Biochemist: This site on the bacterial epoxyqueuosine reductase QueH mixes aromatic and aliphatic side chains with acidic and basic ones. How does a minibinder cover the greasy parts while accommodating the charges?

The target sequence: MAPDSKLLLHICCAPCSTAAVAAWRAEGFDLAGTFFNPNIHPFAEHERRRETLMAYSAGIGLPLAGEPEYDVKAWLEMVRGREEKGERCRLCIGQRLRRTAETAVKGGFGAFSTTLLISPWQEHDIIQEEGERAAAAAGVAFLYRDLRPRYRESVELSRAAGLYRQNFCGCVFSEEEAARERHERKRK

The starting 67-residue binder: MEHIERIVIFIKKIGDKYLVLNEILVGGEYESDLEKLTEEETKEIVKKAKNNENLDELSIFTKDFEY

Structure prediction before any mutation:
Amino acid sequence: MAPDSKLLLHICCAPCSTAAVAAWRAEGFDLAGTFFNPNIHPFAEHERRRETLMAYSAGIGLPLAGEPEYDVKAWLEMVRGREEKGERCRLCIGQRLRRTAETAVKGGFGAFSTTLLISPWQEHDIIQEEGERAAAAAGVAFLYRDLRPRYRESVELSRAAGLYRQNFCGCVFSEEEAARERHERKRK
Amino acid sequence: MEHIERIVIFIKKIGDKYLVLNEILVGGEYESDLEKLTEEETKEIVKKAKNNENLDELSIFTKDFEY
């Protein structure tokens, strides 16, 4: 018997979903996406990314499940005292993957994953650990794939589609951190 | 006169300025700014929020700024 073909894909942003959706569909999964990224601030940025995804997903026949939530107070309370990038990002990823797992159970999906796995700047061990933790807590499978080899494809596809693109993860801490990291990469 | 449900202020020092999120929930809608501000501008945002008598909830997040 083939594995459960319904997969819920957490989507951090529309550009990341371009190649990631293609990859999961090529494996034969029946996909839905979910947008839950309370890490995106301020509200206008959160809505811009959400609206970009809604338009893109409609154009490629990708249904969206779950409710996007925006609560900057709750997010800031979660990371208070653990605001350094490694610790903060683990909390942030864990929150998003726990909600994805819960949405997957509610919607009858047998598995979930995340577009975060396409990013060369993410700690894949952290994503896998938090995904497996969320999976165990909710009783649903987390599927890991190293999608980083398809990152450049996602850049090309998102530019071709004219998608709103951004160069930071979205939280109040991240824009300045990303600018420093880009500067360091140029220096080598 | 305008009733404000919630204000969330986040402040992080960046060099000689402050990155300030000032997010106001009023009438079920968000009004948000995320800007680099001077110390004096940041003090005024906090002072205005703390002195608002028609505000239900104020949350201020910082470890770089005394208020």

Structural biologist: It approaches with a four-stranded sheet, facing target helices and loops. All structures here are computed, and whether binding goes up or down is a prediction that no measurement has checked.

Biochemist: The first candidate is Glu23→Leu + Tyr30→Ile in the binder. What do those residues touch?

Structural biologist: Glu23, on strand 2, hydrogen-bonds to the target's Tyr70. Tyr30, on strand 3, lies against Phe43 and Tyr70 and bonds to the Tyr70 backbone. Predicted affinity falls sharply, and no reliable bound arrangement emerges. Aliphatic side chains cannot make those hydrogen bonds, which may be the cause, but the replacements cannot be judged separately.

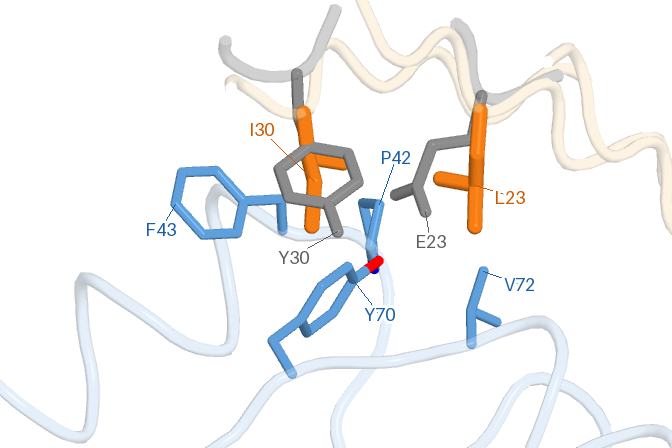
Glu23→Leu + Tyr30→Ile, overlaid on the earlier pose near Phe43 and Tyr70, with old side chains gray, new ones orange and target residues blue. Each close-up shows one of several predicted models, with close polar atoms joined by dashes; only those that persist from model to model count as bonds in the text.

Biochemist: What about Phe61→Leu, on strand 4?

Structural biologist: The ring spans the target's Lys73, Leu76, Glu77 and Arg80. The predicted effect is strongly negative. Leucine reaches only Leu76, and neighboring binder residues lose packing against Lys73, so reduced coverage probably matters in this design.

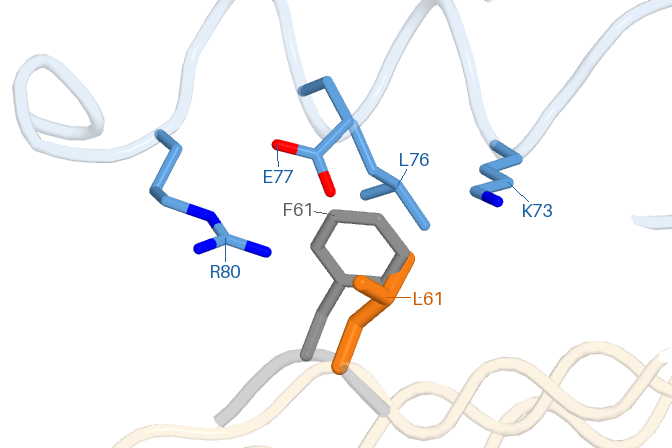
Phe61→Leu beside the target's Lys73, Leu76, Glu77 and Arg80.

Biochemist: And Phe10→Met + Glu23→Phe?

Structural biologist: Phe10, on strand 1, sits against the target's hydrophobic Leu76, Val172 and Phe173, while Glu23 bonds to Tyr70. Predicted affinity drops steeply, leaving the binder's placement uncertain. Trading a rigid ring for a flexible chain could be responsible, as could losing the carboxylate.

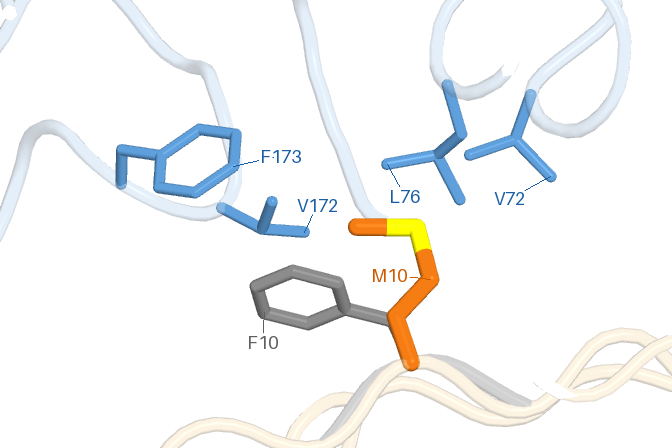
Phe10→Met, superimposed on the earlier pose near Leu76, Val172 and Phe173.

Biochemist: How does Phe10→Tyr + Lys63→Asn fare?

Structural biologist: Phe10 occupies that hydrophobic patch, and Lys63, in a binder loop, forms a salt bridge with the target's Glu83. There is a large fall in predicted affinity. Tyr10 gains a hydrogen bond to Glu176 but leaves Leu76, and Asn63 only grazes Glu83. The binder's Lys12 also ends up near the like-charged Arg180. Any of these might outweigh the new bond.

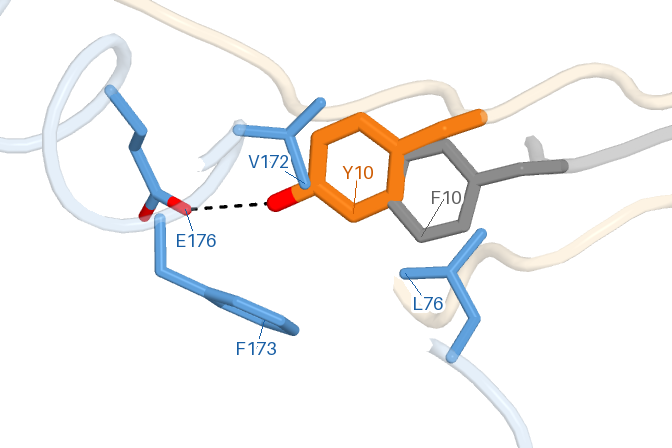
Phe10→Tyr among the target's Leu76, Val172, Phe173 and Glu176.

Biochemist: What happens with Phe61→Ile?

Structural biologist: This again replaces the ring stretching from the target's Lys73 to Arg80. The predicted effect is heavily negative. Like leucine, isoleucine retains only Leu76, suggesting that hydrophobicity alone is insufficient here in the starting design.

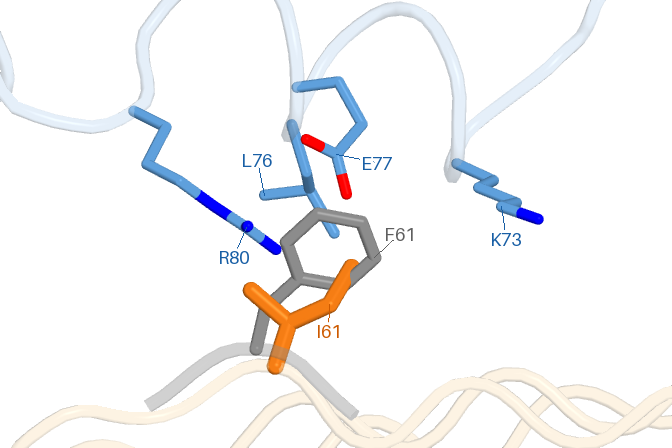
Phe61→Ile with the target's Lys73, Leu76, Glu77 and Arg80.

Biochemist: Take Arg6→Gln + Ser59→Ala.

Structural biologist: Arg6, on strand 1, pairs with the target's Asp71. Both it and Ser59, on strand 4, rest against Lys73. Predicted affinity rises, and this becomes the current lead. Gln6 gives up the salt bridge and hardly meets Lys73, while Ala59 stays against it. Elsewhere, the binder's Leu21 reaches His41, and Glu23 adds a hydrogen bond to the Phe43 backbone. Removing a positive charge beside Lys73 may help, or alanine may suit the lysine's hydrocarbon stem, but neither replacement is isolated.

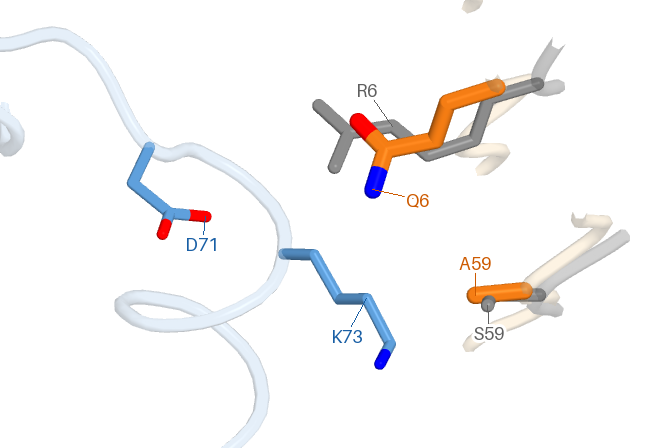
Arg6→Gln + Ser59→Ala near the target's Asp71 and Lys73.

Biochemist: With those carried forward, what does Lys12→Arg do?

Structural biologist: Lys12, on strand 1, only brushes the target's Phe173 in the current lead. The predicted effect is positive, so Arg12 is kept too. It forms salt bridges with Glu83 and Glu176, and the backbone of the binder's Lys13 now bonds to Arg180. The charge is unchanged, so the advantage probably lies in the broad guanidinium group, which can engage carboxylates in several directions.

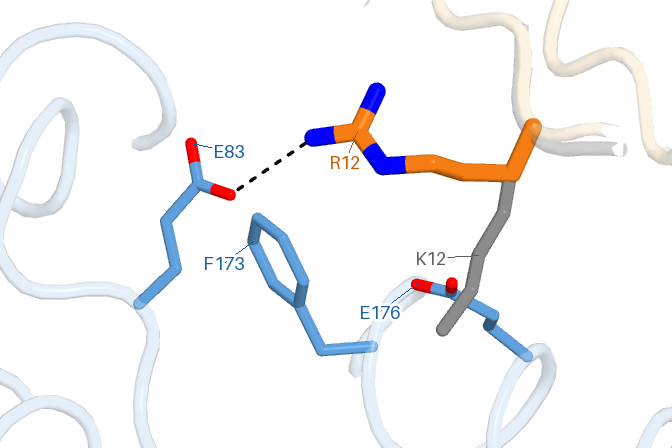
Lys12→Arg near Glu83, Phe173 and Glu176, with the old binder overlaid on the new pose.

Biochemist: How about Leu21→Tyr, on strand 2?

Structural biologist: Leu21 nestles against the target's His41, Pro42 and Val172. Predicted affinity falls a long way. Tyrosine keeps those partners, adds Val72 and hydrogen-bonds to Tyr70, but the binder's Glu23 loses Pro42 and its bond to the Phe43 backbone. The bigger ring may gain contacts at its neighbor's expense.

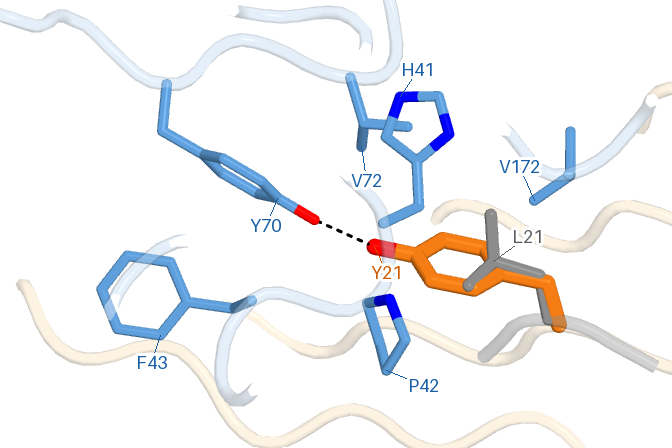
Leu21→Tyr among the target's His41, Pro42, Tyr70, Val72 and Val172.

Biochemist: And Ile14→Gln, on strand 1?

Structural biologist: Ile14 leans on Ala179, Arg180 and His183, along a target helix. The predicted effect is negative. Glutamine lies against Glu176 instead, and both the Arg12 bridge to Glu176 and the Lys13 bond to Arg180 disappear. Isoleucine seems to hold this stretch of strand where its neighbors can interact.

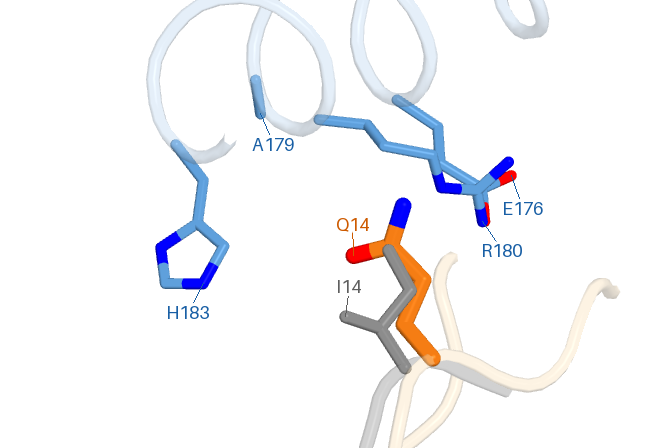
Ile14→Gln beside the target's Glu176, Ala179, Arg180 and His183.

Biochemist: What comes of Ser32→Leu?

Structural biologist: Ser32, on strand 3, hydrogen-bonds to the backbone of the target's Phe43 and Ala44. Predicted affinity falls markedly. Leucine finds no lasting contact, and the binder's Leu21 loses His41 and Val172. A small hydroxyl-bearing residue can approach backbone closely, whereas leucine likely brings bulk with nothing to replace the bonds.

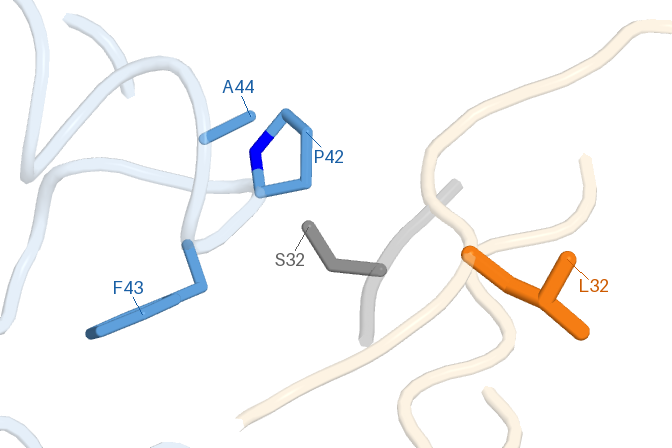
Ser32→Leu next to the target's Pro42, Phe43 and Ala44.

Biochemist: What does Ile14→Phe give?

Structural biologist: It puts a ring where isoleucine meets the target's Ala179, Arg180 and His183. Predicted affinity falls. Like glutamine, phenylalanine settles on Glu176, and Arg12 loses its salt bridge there. Since a polar and an aromatic replacement behave alike, isoleucine's compact, branched shape probably matters.

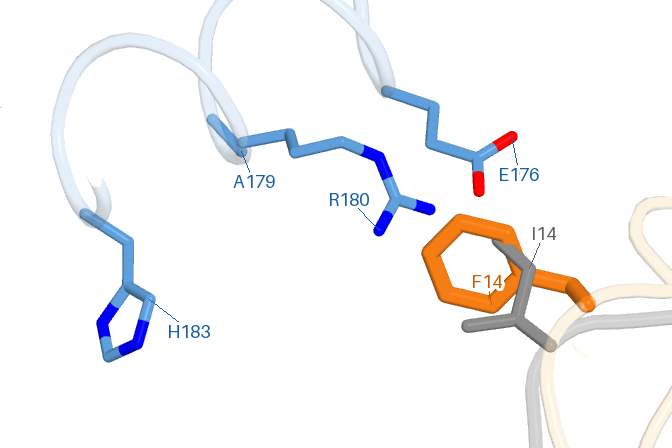
Ile14→Phe with the target's Glu176, Ala179, Arg180 and His183.

Biochemist: Consider Leu19→Lys + Phe61→Asn.

Structural biologist: Leu19, on strand 2, rests on the target's Glu175 and Glu176, and Phe61 now covers Leu76, Glu77 and Arg80. The predicted effect is severely negative, with no dependable model of the complex. Lysine might seem suited to the glutamates, but both replacements remove hydrophobic surface, and either could be at fault.

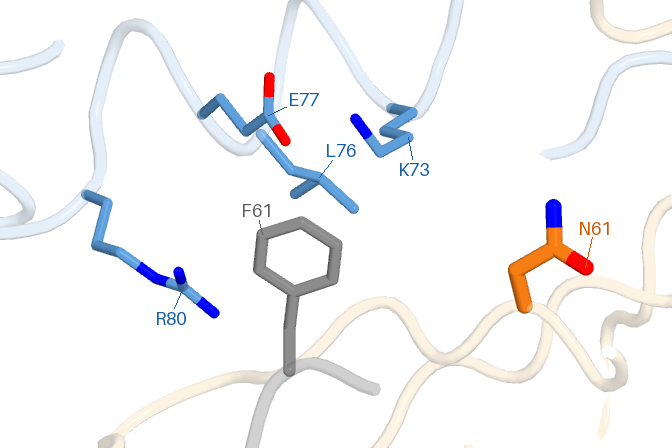
Phe61→Asn, placed on the earlier pose near Leu76, Glu77 and Arg80.

Biochemist: And Ile14→Lys + Tyr30→Glu?

Structural biologist: Ile14 sits by the target's Arg180, and Tyr30 in the current lead covers Phe43, Tyr70 and Val72. Predicted affinity plunges, and the binder has no well-defined position. Lysine might repel Arg180, while glutamate would put a negative charge on a largely nonpolar patch near Asp71. Their shares are unknown.

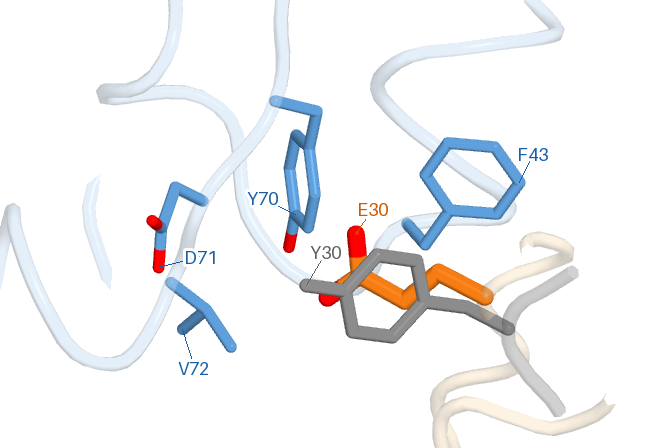
Tyr30→Glu, overlaid on the earlier pose near Phe43, Tyr70, Asp71 and Val72.

Biochemist: What about Arg12→Lys + Tyr30→Lys?

Structural biologist: Arg12 bridges the target's Glu83 and Glu176, and Tyr30 covers the patch around Tyr70. The predicted effect is negative. Lys12 loses both bridges and merely skims Phe173, while Lys30 still lies along Phe43 and Tyr70 and bonds to the Tyr70 backbone. Undoing the earlier arginine gain could explain the decline, so lysine's own effect at position 30 stays unclear.

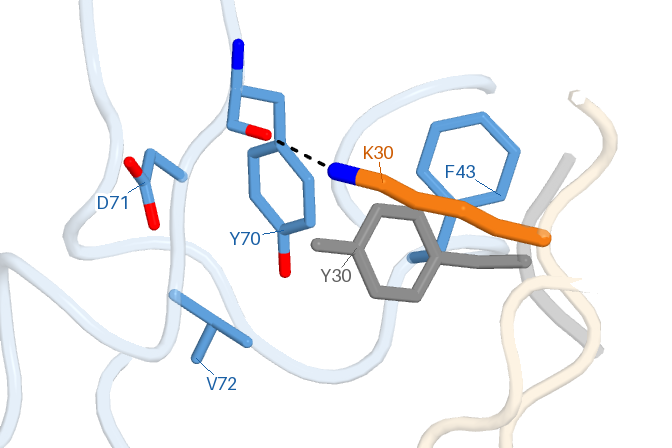
Tyr30→Lys beside the target's Phe43, Tyr70, Asp71 and Val72.

Biochemist: How does Gln6→Leu compare?

Structural biologist: In the current lead, Gln6 lies against the target's Lys73. Predicted affinity is essentially unchanged, and glutamine stays. Leucine makes the same contact, suggesting that the amide contributes little and either neutral side chain can serve.

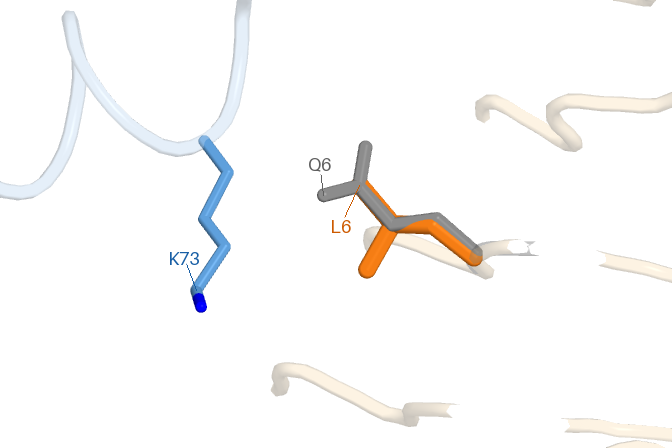
Gln6→Leu against the target's Lys73.

Biochemist: And Ile14→Asp + Asp33→Leu?

Structural biologist: Ile14 contacts the target helix around Arg180, whereas Asp33, on strand 3, scarcely reaches Pro42. The predicted effect is strongly negative. Neither new residue holds a stable contact, so aspartate does not pair with Arg180. The Arg12 bridge to Glu83 and the Lys13 backbone bond also go. That resembles the other losses at position 14, though Leu33 may contribute.

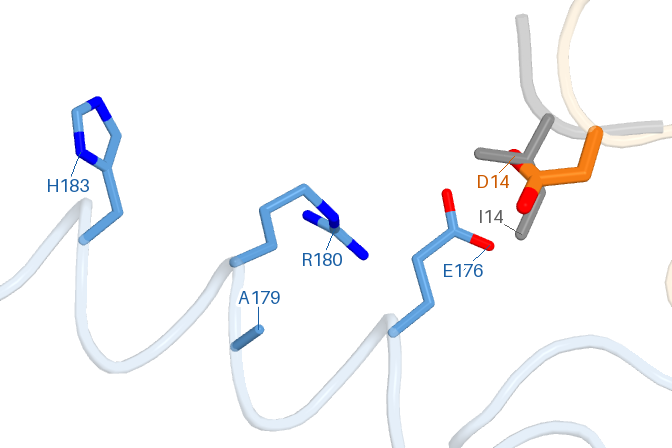
Ile14→Asp near the target's Glu176, Ala179, Arg180 and His183.

Biochemist: What happens with Ala59→Met + Phe61→Val?

Structural biologist: Ala59 touches the target's Lys73, and Phe61 covers Leu76, Glu77 and Arg80. The predicted effect is about neutral, so the current lead stands. Met59 stays on Lys73, Val61 hardly reaches Leu76, and the binder's Glu57 loses its salt bridge to Lys73. These contacts do not explain the tolerance. Methionine may compensate, or the current lead may depend less on the ring than the starting design does.

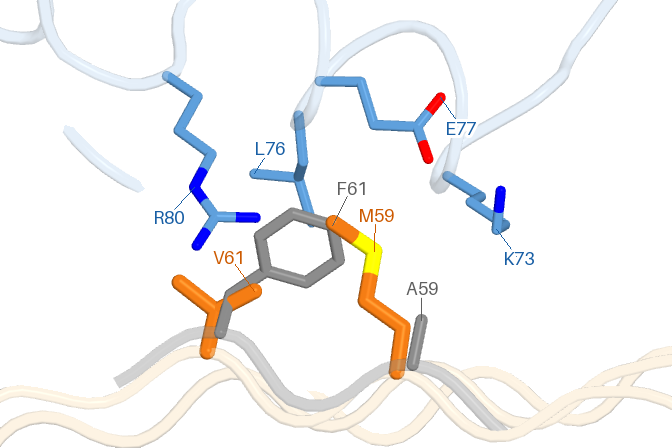
Ala59→Met + Phe61→Val beside the target's Lys73, Leu76, Glu77 and Arg80.

Biochemist: Which design comes out best overall?

Structural biologist: The one carrying Arg6→Gln + Lys12→Arg + Ser59→Ala. Its predicted affinity is far above that of the start, and its interface is modelled with confidence.

Its sequence: MEHIEQIVIFIRKIGDKYLVLNEILVGGEYESDLEKLTEEETKEIVKKAKNNENLDELAIFTKDFEY

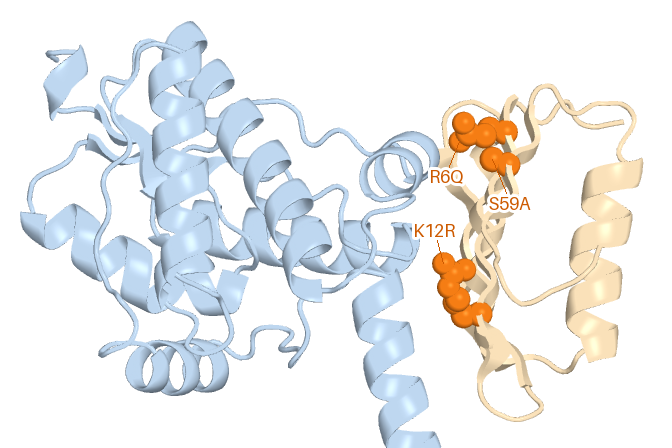
The final complex, with the target pale blue, the binder pale orange and side chains that differ from the start as orange spheres.

Biochemist: So what does this target want from a binder?

Structural biologist: The predictions favor arginine at binder position 12, between the target's Glu83 and Glu176, with isoleucine at 14 against the helix bearing Arg180. Around the target's Pro42 and Phe43, they favor leucine at 21 and a small hydrogen-bonding serine at 32. Beside Lys73, they favor glutamine or leucine at 6, together with alanine at 59.

Phenylalanine at 61 is the safer choice over Leu76, although valine is tolerated alongside Met59. Phe10 and Leu19 for packing, and Glu23 and Tyr30 around the target's Tyr70, also look worth keeping, though their evidence comes only from paired replacements.

The predictions argue against bulkier residues at 21 and 32, against polar, charged or aromatic ones at 14, and against gaining a new contact by displacing a neighbor's hydrogen bond or salt bridge.